Designing a nanobody against a (2Fe-2S)-binding protein

The target was a (2Fe-2S)-binding protein from Pseudomonadota.

Target sequence: MLEGASGGGVKRLIFLSDDGEIAIDADESVSVMQAAKAHGVPGIDADCGGSMVCGTCHVYVLDDLRGTLPAPSDMEREMLEYVPDPHPEARLSCQLRVSDCADGMRFEVPHAQR

Starting nanobody sequence: QVQLVESGGGMVQPGGSLRLSCAASGFTSIVYPSSWVRRAPGKGPEWVSTIFWRSGSIYYADSVKGRFTISRDNAKNTLYLQMNSLKPEDTALYYCARFARDYSTGRNFVHWGQGTQVTVSS

Predicted starting complex, target first:
Amino acid sequence: MLEGASGGGVKRLIFLSDDGEIAIDADESVSVMQAAKAHGVPGIDADCGGSMVCGTCHVYVLDDLRGTLPAPSDMEREMLEYVPDPHPEARLSCQLRVSDCADGMRFEVPHAQR
Amino acid sequence: QVQLVESGGGMVQPGGSLRLSCAASGFTSIVYPSSWVRRAPGKGPEWVSTIFWRSGSIYYADSVKGRFTISRDNAKNTLYLQMNSLKPEDTALYYCARFARDYSTGRNFVHWGQGTQVTVSS
Repeated sequence: MLEGASGGGVKRLIFLSDDGEIAIDADESVSVMQAAKAHGVPGIDADCGGSMVCGTCHVYVLDDLRGTLPAPSDMEREMLEYVPDPHPEARLSCQLRVSDCADGMRFEVPHAQR
Repeated sequence: QVQLVESGGGMVQPGGSLRLSCAASGFTSIVYPSSWVRRAPGKGPEWVSTIFWRSGSIYYADSVKGRFTISRDNAKNTLYLQMNSLKPEDTALYYCARFARDYSTGRNFVHWGQGTQVTVSS
């Protein structure tokens, strides 16, 4: 019998990079960017602290199988045109809430963020 | 070297107006977007507004839409934020932010000013 925690939720998120795979247990109350930085995921600079104006938190969403992530706002969409290597799967991780992610959701950290 | 200096902050009563300015020196590119970001006490940075010069698009955070207006004077290399119908919740340190690209590394980054304080209280 599995006893769930009674407090705030946690999701497993997986970040893939050239150096391998990093799995974290992310607090549902924060953004994907915040969770990644708190757990030391490399390659997510977030120069603007999650205020959407720098693009250095962008990631590729590898498998949104249930379609649980909201569509990007027009501001996020236009900002994504300025990141290196634009891609339809790119999202600003500061605009993704952990609570909207499926458990085990996978992200690729773009090499060219740097 | 690019320097950004914000001004125009101050204390104002609820319902009042302020106009913030961000004067830029050493950088005149109009290719990249310019933004206002604010930080309230004990909170993280919050996006306020962005102007995209290439497309002409202007966006506002929902919390300020209809009350704030972003604009720019190219001759003075100055970004503005007109703030009307101010609320106590608008109390924050307001920063201008200029998107930039380091062409030697290909990295994107942001130039920040030092911020100008806006306090809305009776």

Every structure and effect reported here came from a computer prediction, and none was measured.

The first variant made two edits in the binder's CDR2, p.Arg54Trp and p.Ser55His (numbering is sequential along each chain). The predicted outcome for engagement of the target was a large loss. Trp54 kept the contact with target Tyr82 and added a hydrogen bond to its backbone, but His55 bonded to target Glu81 where serine had bonded to target Glu78. Two framework contacts also disappeared, so the bulkier pair may have shifted how the binder sat.

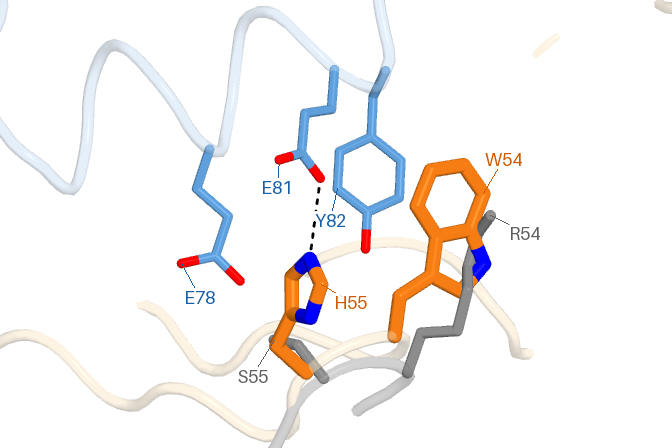
The edits p.Arg54Trp and p.Ser55His beside target Glu78, Glu81 and Tyr82, with old side chains gray, new ones orange and target residues blue. Dashes in these pictures mark polar contacts in a single prediction; the text goes by what most predictions agree on, which may be fewer bonds.

The next variant paired p.Tyr59Phe with p.Asn108His, and its modelled hold was looser than the starting design's. Without its hydroxyl, residue 59 still lay against target Asp74 and Met75 but could not hydrogen-bond to target Glu78. His108 exchanged a bond to the backbone of target Tyr82 for contact with target Pro84. Either missing bond could have mattered.

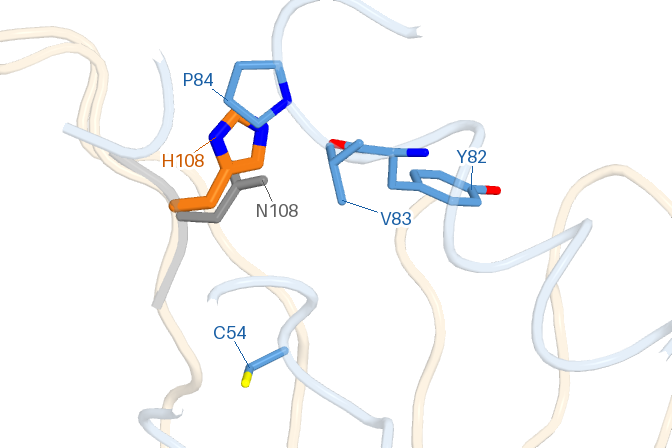
The edit p.Asn108His with target Cys54, Tyr82, Val83 and Pro84.

Predicted affinity following p.Tyr32Leu, p.Ser55Thr and p.Ser57Asn turned out higher. Thr55 and Asn57 kept the serines' hydrogen bonds to target Glu78, and Asn57 also rested against it, while Leu32 only grazed target Tyr82. A snugger fit around the glutamate may have helped, though no edit was tested alone. All three were carried forward.

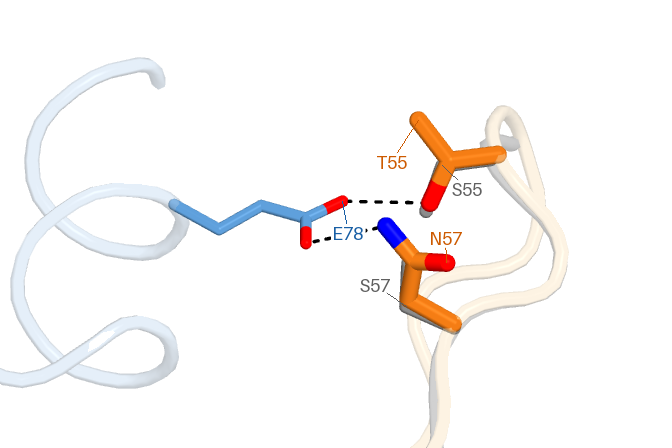
The edits p.Ser57Asn and p.Ser55Thr with target Glu78.

Adding p.Pro33Ser and p.Phe109Ile improved predicted engagement. Pro33 had touched target Tyr82 and Phe109 target Arg114, yet neither replacement made a lasting contact, so the contacts did not explain the gain. Both edits joined the best design so far.

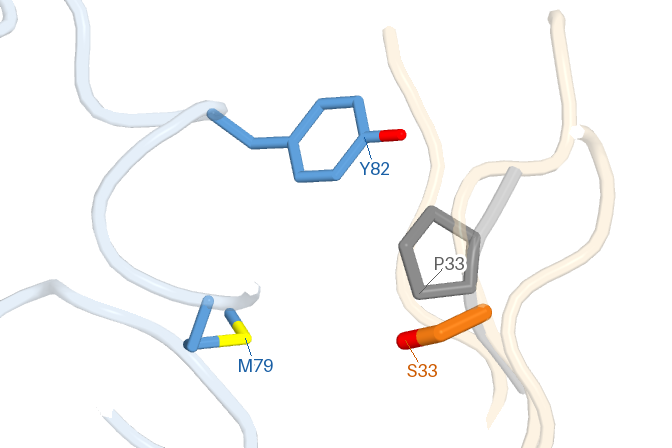
The edit p.Pro33Ser with target Met79 and Tyr82.

Next came p.Ser35Asn, p.Trp53Ile and p.Tyr103Pro, and the modelled hold was tighter. Asn35 sat against target Val53 as serine had, and residues 53 and 103 of the binder had no stable contact before or after. The cause was unclear, but this became the best design so far.

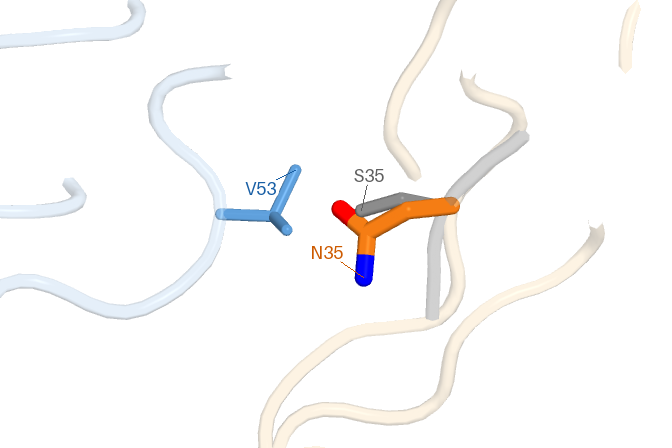
The edit p.Ser35Asn with target Val53.

With p.Leu32His, p.Thr50Leu and p.Arg107Tyr, computed affinity was far lower. His32 still met target Tyr82, Leu50 still met target Met75, and Tyr107 removed a positive charge near target Arg114. However, the binder's Phe52 lost touch with target Met75, suggesting that the larger leucine crowded its neighbor.

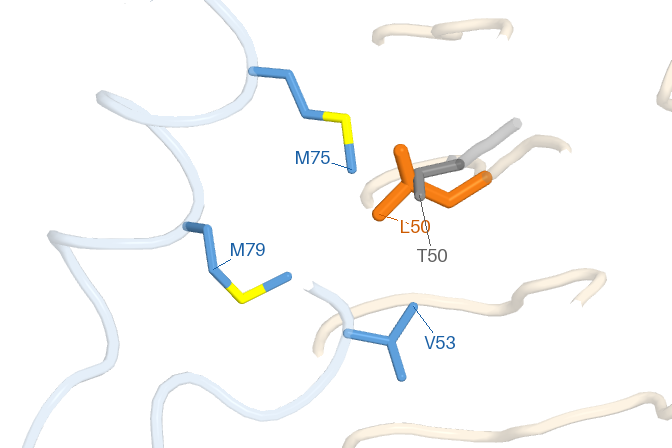
The edit p.Thr50Leu with target Val53, Met75 and Met79.

Restoring three starting residues through p.Leu32Tyr, p.Asn35Ser and p.Thr55Ser brought a loss in predicted engagement. Each kept its partner, although Ser55 only hydrogen-bonded to target Glu78, where threonine had also nestled against it. A bond from the binder's Arg101 to the backbone of target Tyr82, present in the best design so far, was lost too.

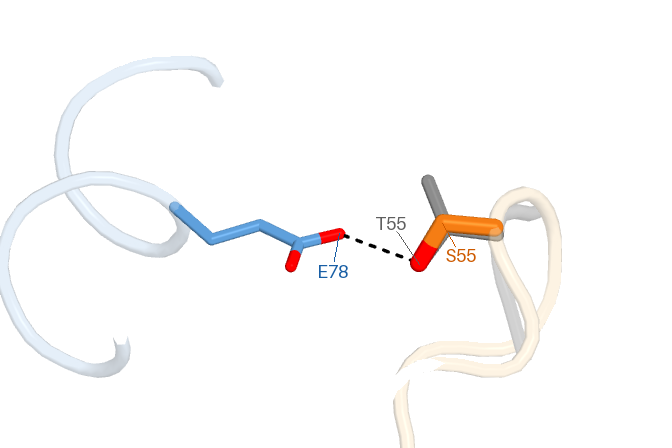
The edit p.Thr55Ser with target Glu78.

The variant with p.Phe52Tyr, p.Thr55Ile and p.Tyr59Arg had a much looser modelled hold. Tyr52 bonded to the backbone of target Met79 in place of phenylalanine's nonpolar contact with that residue. Arg59 formed a salt bridge with target Glu78, while Ile55, having no hydroxyl, let go of it. The new polar links apparently did not repay what was given up.

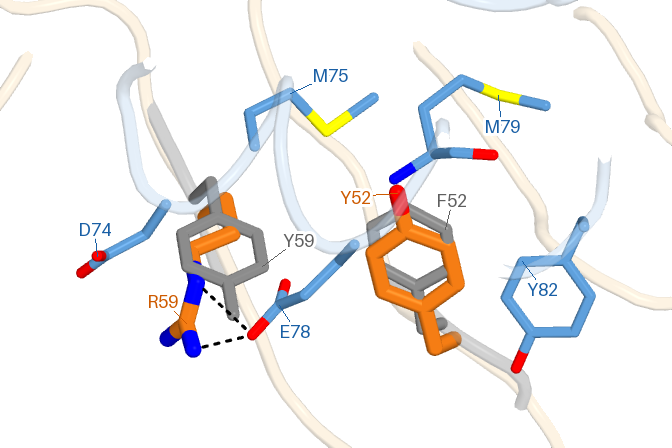
The edits p.Phe52Tyr and p.Tyr59Arg with target Asp74, Met75, Glu78, Met79 and Tyr82.

Expected affinity after p.Phe52Lys, p.Phe99Met and p.Asn108Ile came out far lower. Phe52 had spanned target Met75, Glu78, Met79 and Tyr82, whereas lysine reached only the last. Met99 lost target Cys54, and Ile108 lost the bond to the backbone of target Tyr82. A flexible, charged chain was probably a poor substitute for a ring on this methionine-rich surface.

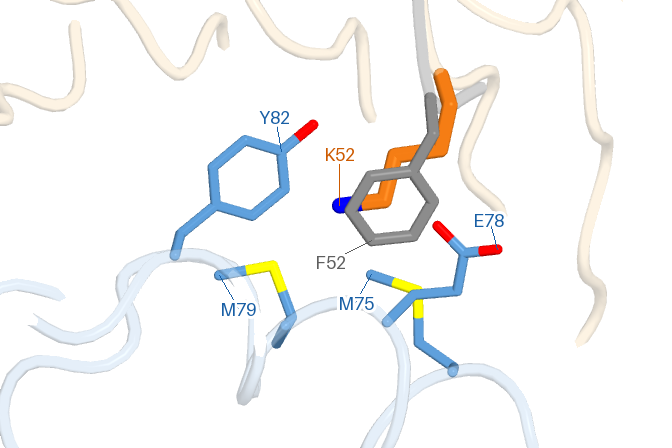
The edit p.Phe52Lys with target Met75, Glu78, Met79 and Tyr82.

For p.Phe52His with p.Phe99Met, the predicted result was a large loss of engagement. The smaller, more polar His52 no longer reached target Met79, and Met99 kept that residue but lost target Cys54 and Tyr82. The two phenylalanines seemed to cover this patch better, though their contributions could not be separated.

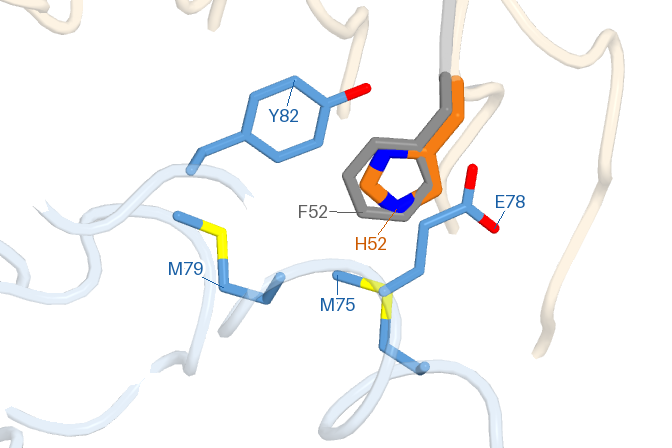
The edit p.Phe52His with target Met75, Glu78, Met79 and Tyr82.

The edits p.Thr55Ser, p.Asn57Ser and p.Arg107Gly left the modelled hold about the same, and were not kept. Both serines preserved the hydrogen bonds to target Glu78 with less packing, and glycine removed the like charge near target Arg114, so small effects may have cancelled. The binder's Arg101 again lost its bond, which suggested that this bond was not essential.

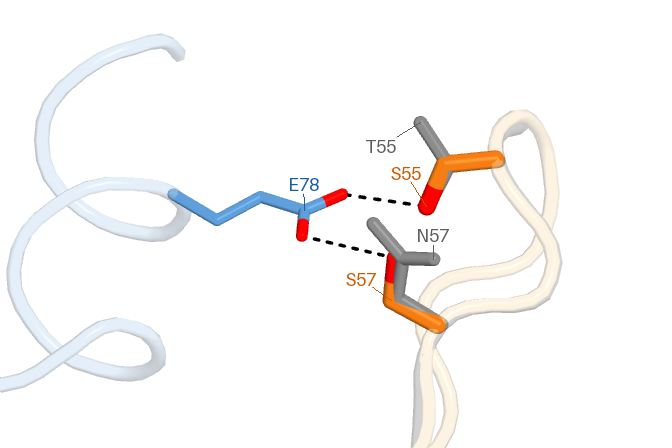
The edits p.Thr55Ser and p.Asn57Ser with target Glu78.

Predicted affinity following p.Tyr59Asn and p.Val110Ala was lower. Asn59 retained target Met75 but lost target Asp74 and Glu78, hydrogen bond included. Ala110 only brushed target Cys54, where valine had made firm contact. Both replacements were plausibly too short.

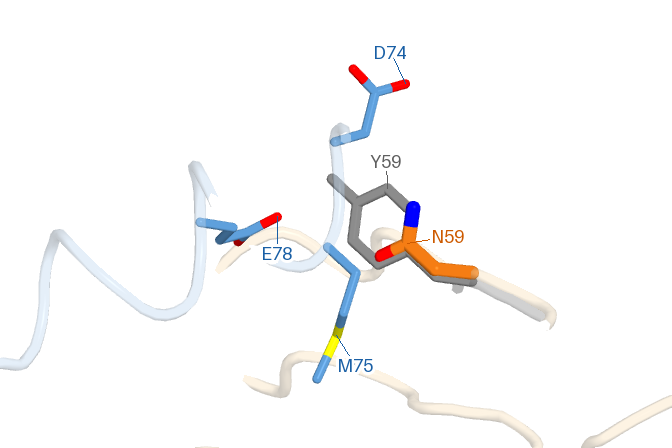
The edit p.Tyr59Asn with target Asp74, Met75 and Glu78.

Combining p.Asn35Phe, p.Phe52Met and p.Tyr59Arg gave a large loss in computed engagement. The old residues had covered target Val53 and the helical stretch from target Asp74 to Tyr82. This variant could not be placed reliably on the target, so there were no trustworthy new contacts to interpret.

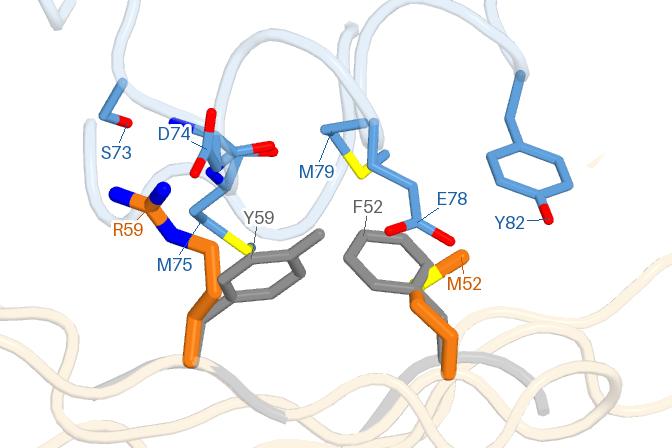
The edits p.Phe52Met and p.Tyr59Arg, laid onto the earlier design's pose, with target Asp74, Met75, Glu78, Met79 and Tyr82.

After p.Thr55His, p.Asn57Arg and p.Phe99Val, the predicted hold was far looser. Arg57 made a salt bridge with target Glu78, but His55 scarcely reached it. Val99 gave up the ring's contacts with target Cys54, Met79 and Tyr82, and the binder's Val37 and Trp112 came away from target Val53. Valine may have left a hollow in the interface.

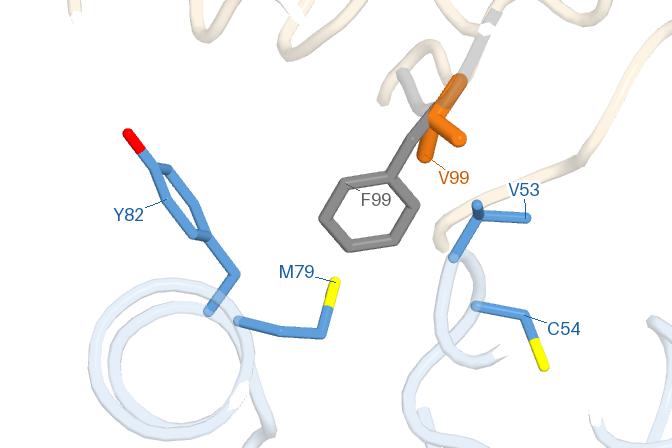
The edit p.Phe99Val with target Val53, Cys54, Met79 and Tyr82.

Modelled affinity with p.Leu32Pro, p.Thr55Ser and p.Phe99Leu turned out lower. Pro32 still met target Tyr82, and Ser55 still bonded to target Glu78. Leu99 held on to target Met79 and Tyr82 but missed target Cys54, as though it offered suitable chemistry without the ring's reach.

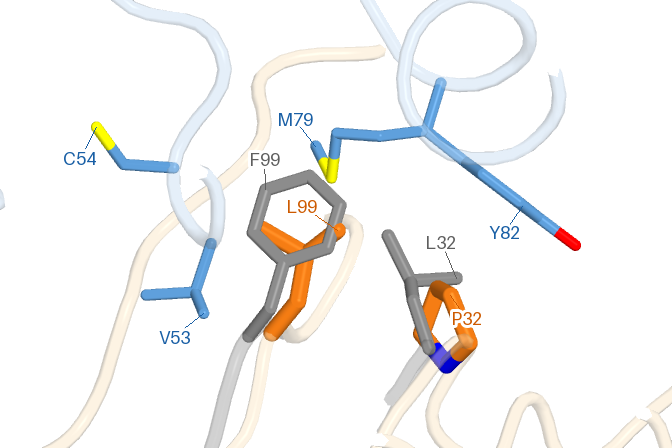
The edits p.Phe99Leu and p.Leu32Pro with target Val53, Cys54, Met79 and Tyr82.

The outcome of p.Leu32Phe, p.Asn35Ser and p.Thr55Ser was a loss in predicted engagement. All three kept their partners, with less packing on target Glu78, so the contacts explained little. Since Ser55 had been tolerated in another combination, the ring at binder position 32 or the serine at 35 seemed the likelier cause.

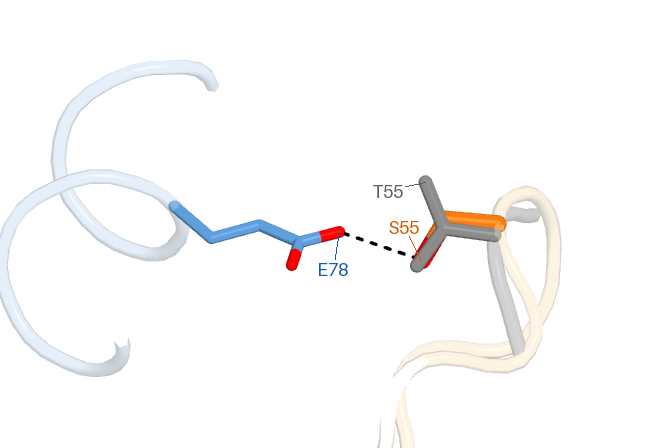
The edit p.Thr55Ser beside target Glu78.

Another variant carried p.Leu32Trp, p.Phe99Arg and p.Val110Phe, and its computed hold was looser. Trp32 stayed on target Tyr82, Arg99 bonded to the backbone of target Cys54, Met79 and Tyr82, and Phe110 spread onto target Asp47, Cys48 and Val53. The cost of burying a charge, or the binder's Trp112 parting from target Val53, may have outweighed these additions.

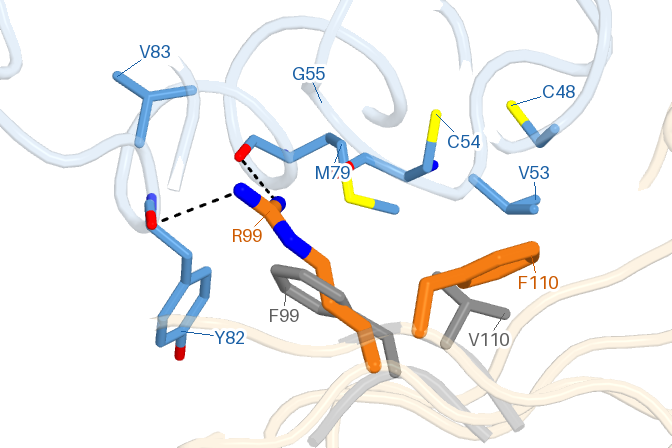
The edits p.Phe99Arg and p.Val110Phe with target Cys48, Val53, Cys54, Met79 and Tyr82.

Following p.Thr50Arg, p.Thr55Ser and p.Asn108Asp, predicted affinity was much lower. Ser55 kept its hydrogen bond, but Arg50 left target Met75 to bond with the backbone of target Met52. As with Leu50, the binder's Phe52 lost target Met75, again suggesting crowding. Asp108, lacking asparagine's hydrogen-bond donor, lost the link to the backbone of target Tyr82.

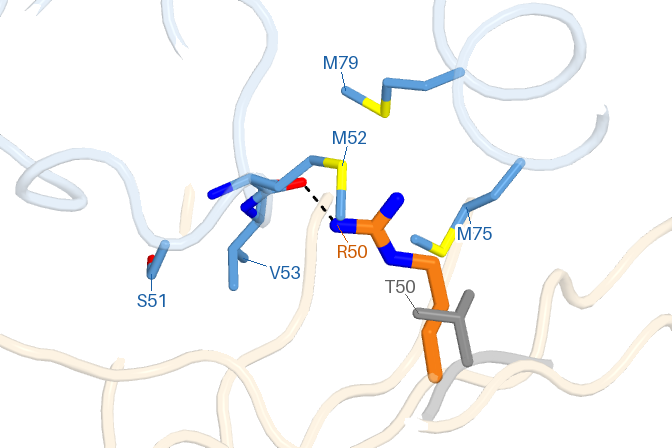
The edit p.Thr50Arg with target Ser51, Met52, Val53, Met75 and Met79.

The pair p.Asn35Leu and p.Asn57Arg produced a large loss in modelled engagement. Leu35 remained against target Val53, but the binder's Val37 lost that contact, perhaps displaced by the leucine. Arg57 replaced a hydrogen bond to target Glu78 with a salt bridge, which did not rescue the variant.

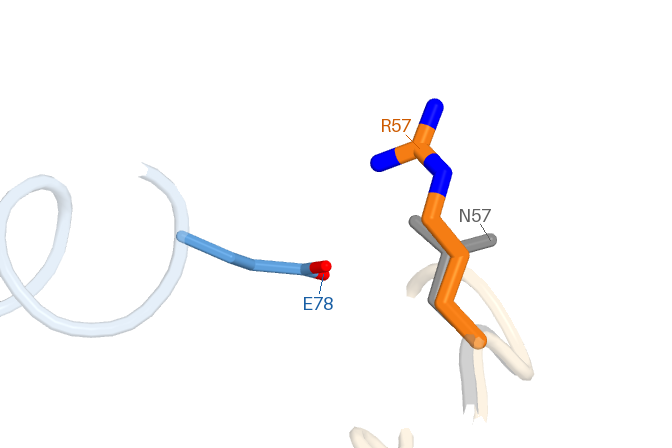
The edit p.Asn57Arg with target Glu78.

The best design overall carried p.Tyr32Leu, p.Pro33Ser, p.Ser35Asn, p.Trp53Ile, p.Ser55Thr, p.Ser57Asn, p.Tyr103Pro and p.Phe109Ile. It was predicted to engage the target far better than the starting nanobody, and its interface was modelled with confidence.

Final sequence: QVQLVESGGGMVQPGGSLRLSCAASGFTSIVLSSNWVRRAPGKGPEWVSTIFIRTGNIYYADSVKGRFTISRDNAKNTLYLQMNSLKPEDTALYYCARFARDPSTGRNIVHWGQGTQVTVSS

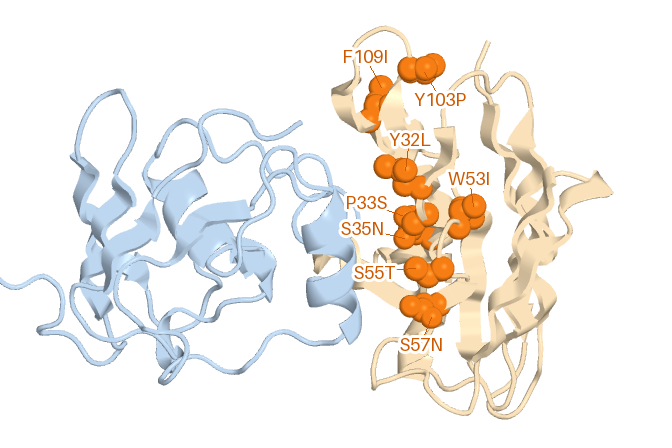
The whole final complex, with the target pale blue, the binder pale orange and side chains that differ from the start as orange spheres.

The predictions favored phenylalanines at binder positions 52 and 99, which together covered target Cys54, Met75, Met79 and Tyr82. Around target Glu78 they favored neutral hydrogen-bond donors: the binder's Thr55, Asn57 and Tyr59. The preferred binder also had a small Thr50 against target Met75, an Asn108 bonding to the backbone of target Tyr82, and Leu32 beside that tyrosine. Its Asn35 and Val110, with framework residues Val37, Pro45, Trp47 and Trp112, cradled the target loop from Cys48 to Cys54.

Because edits always came in groups, the warnings are inferences. The predictions disfavored replacing either phenylalanine, enlarging binder position 50, putting large hydrophobic residues at 35, and swapping the neutral donors at 57 or 59 for arginine. On this surface, an added salt bridge or backbone hydrogen bond appeared to count for less than side chains that fitted without disturbing their neighbors.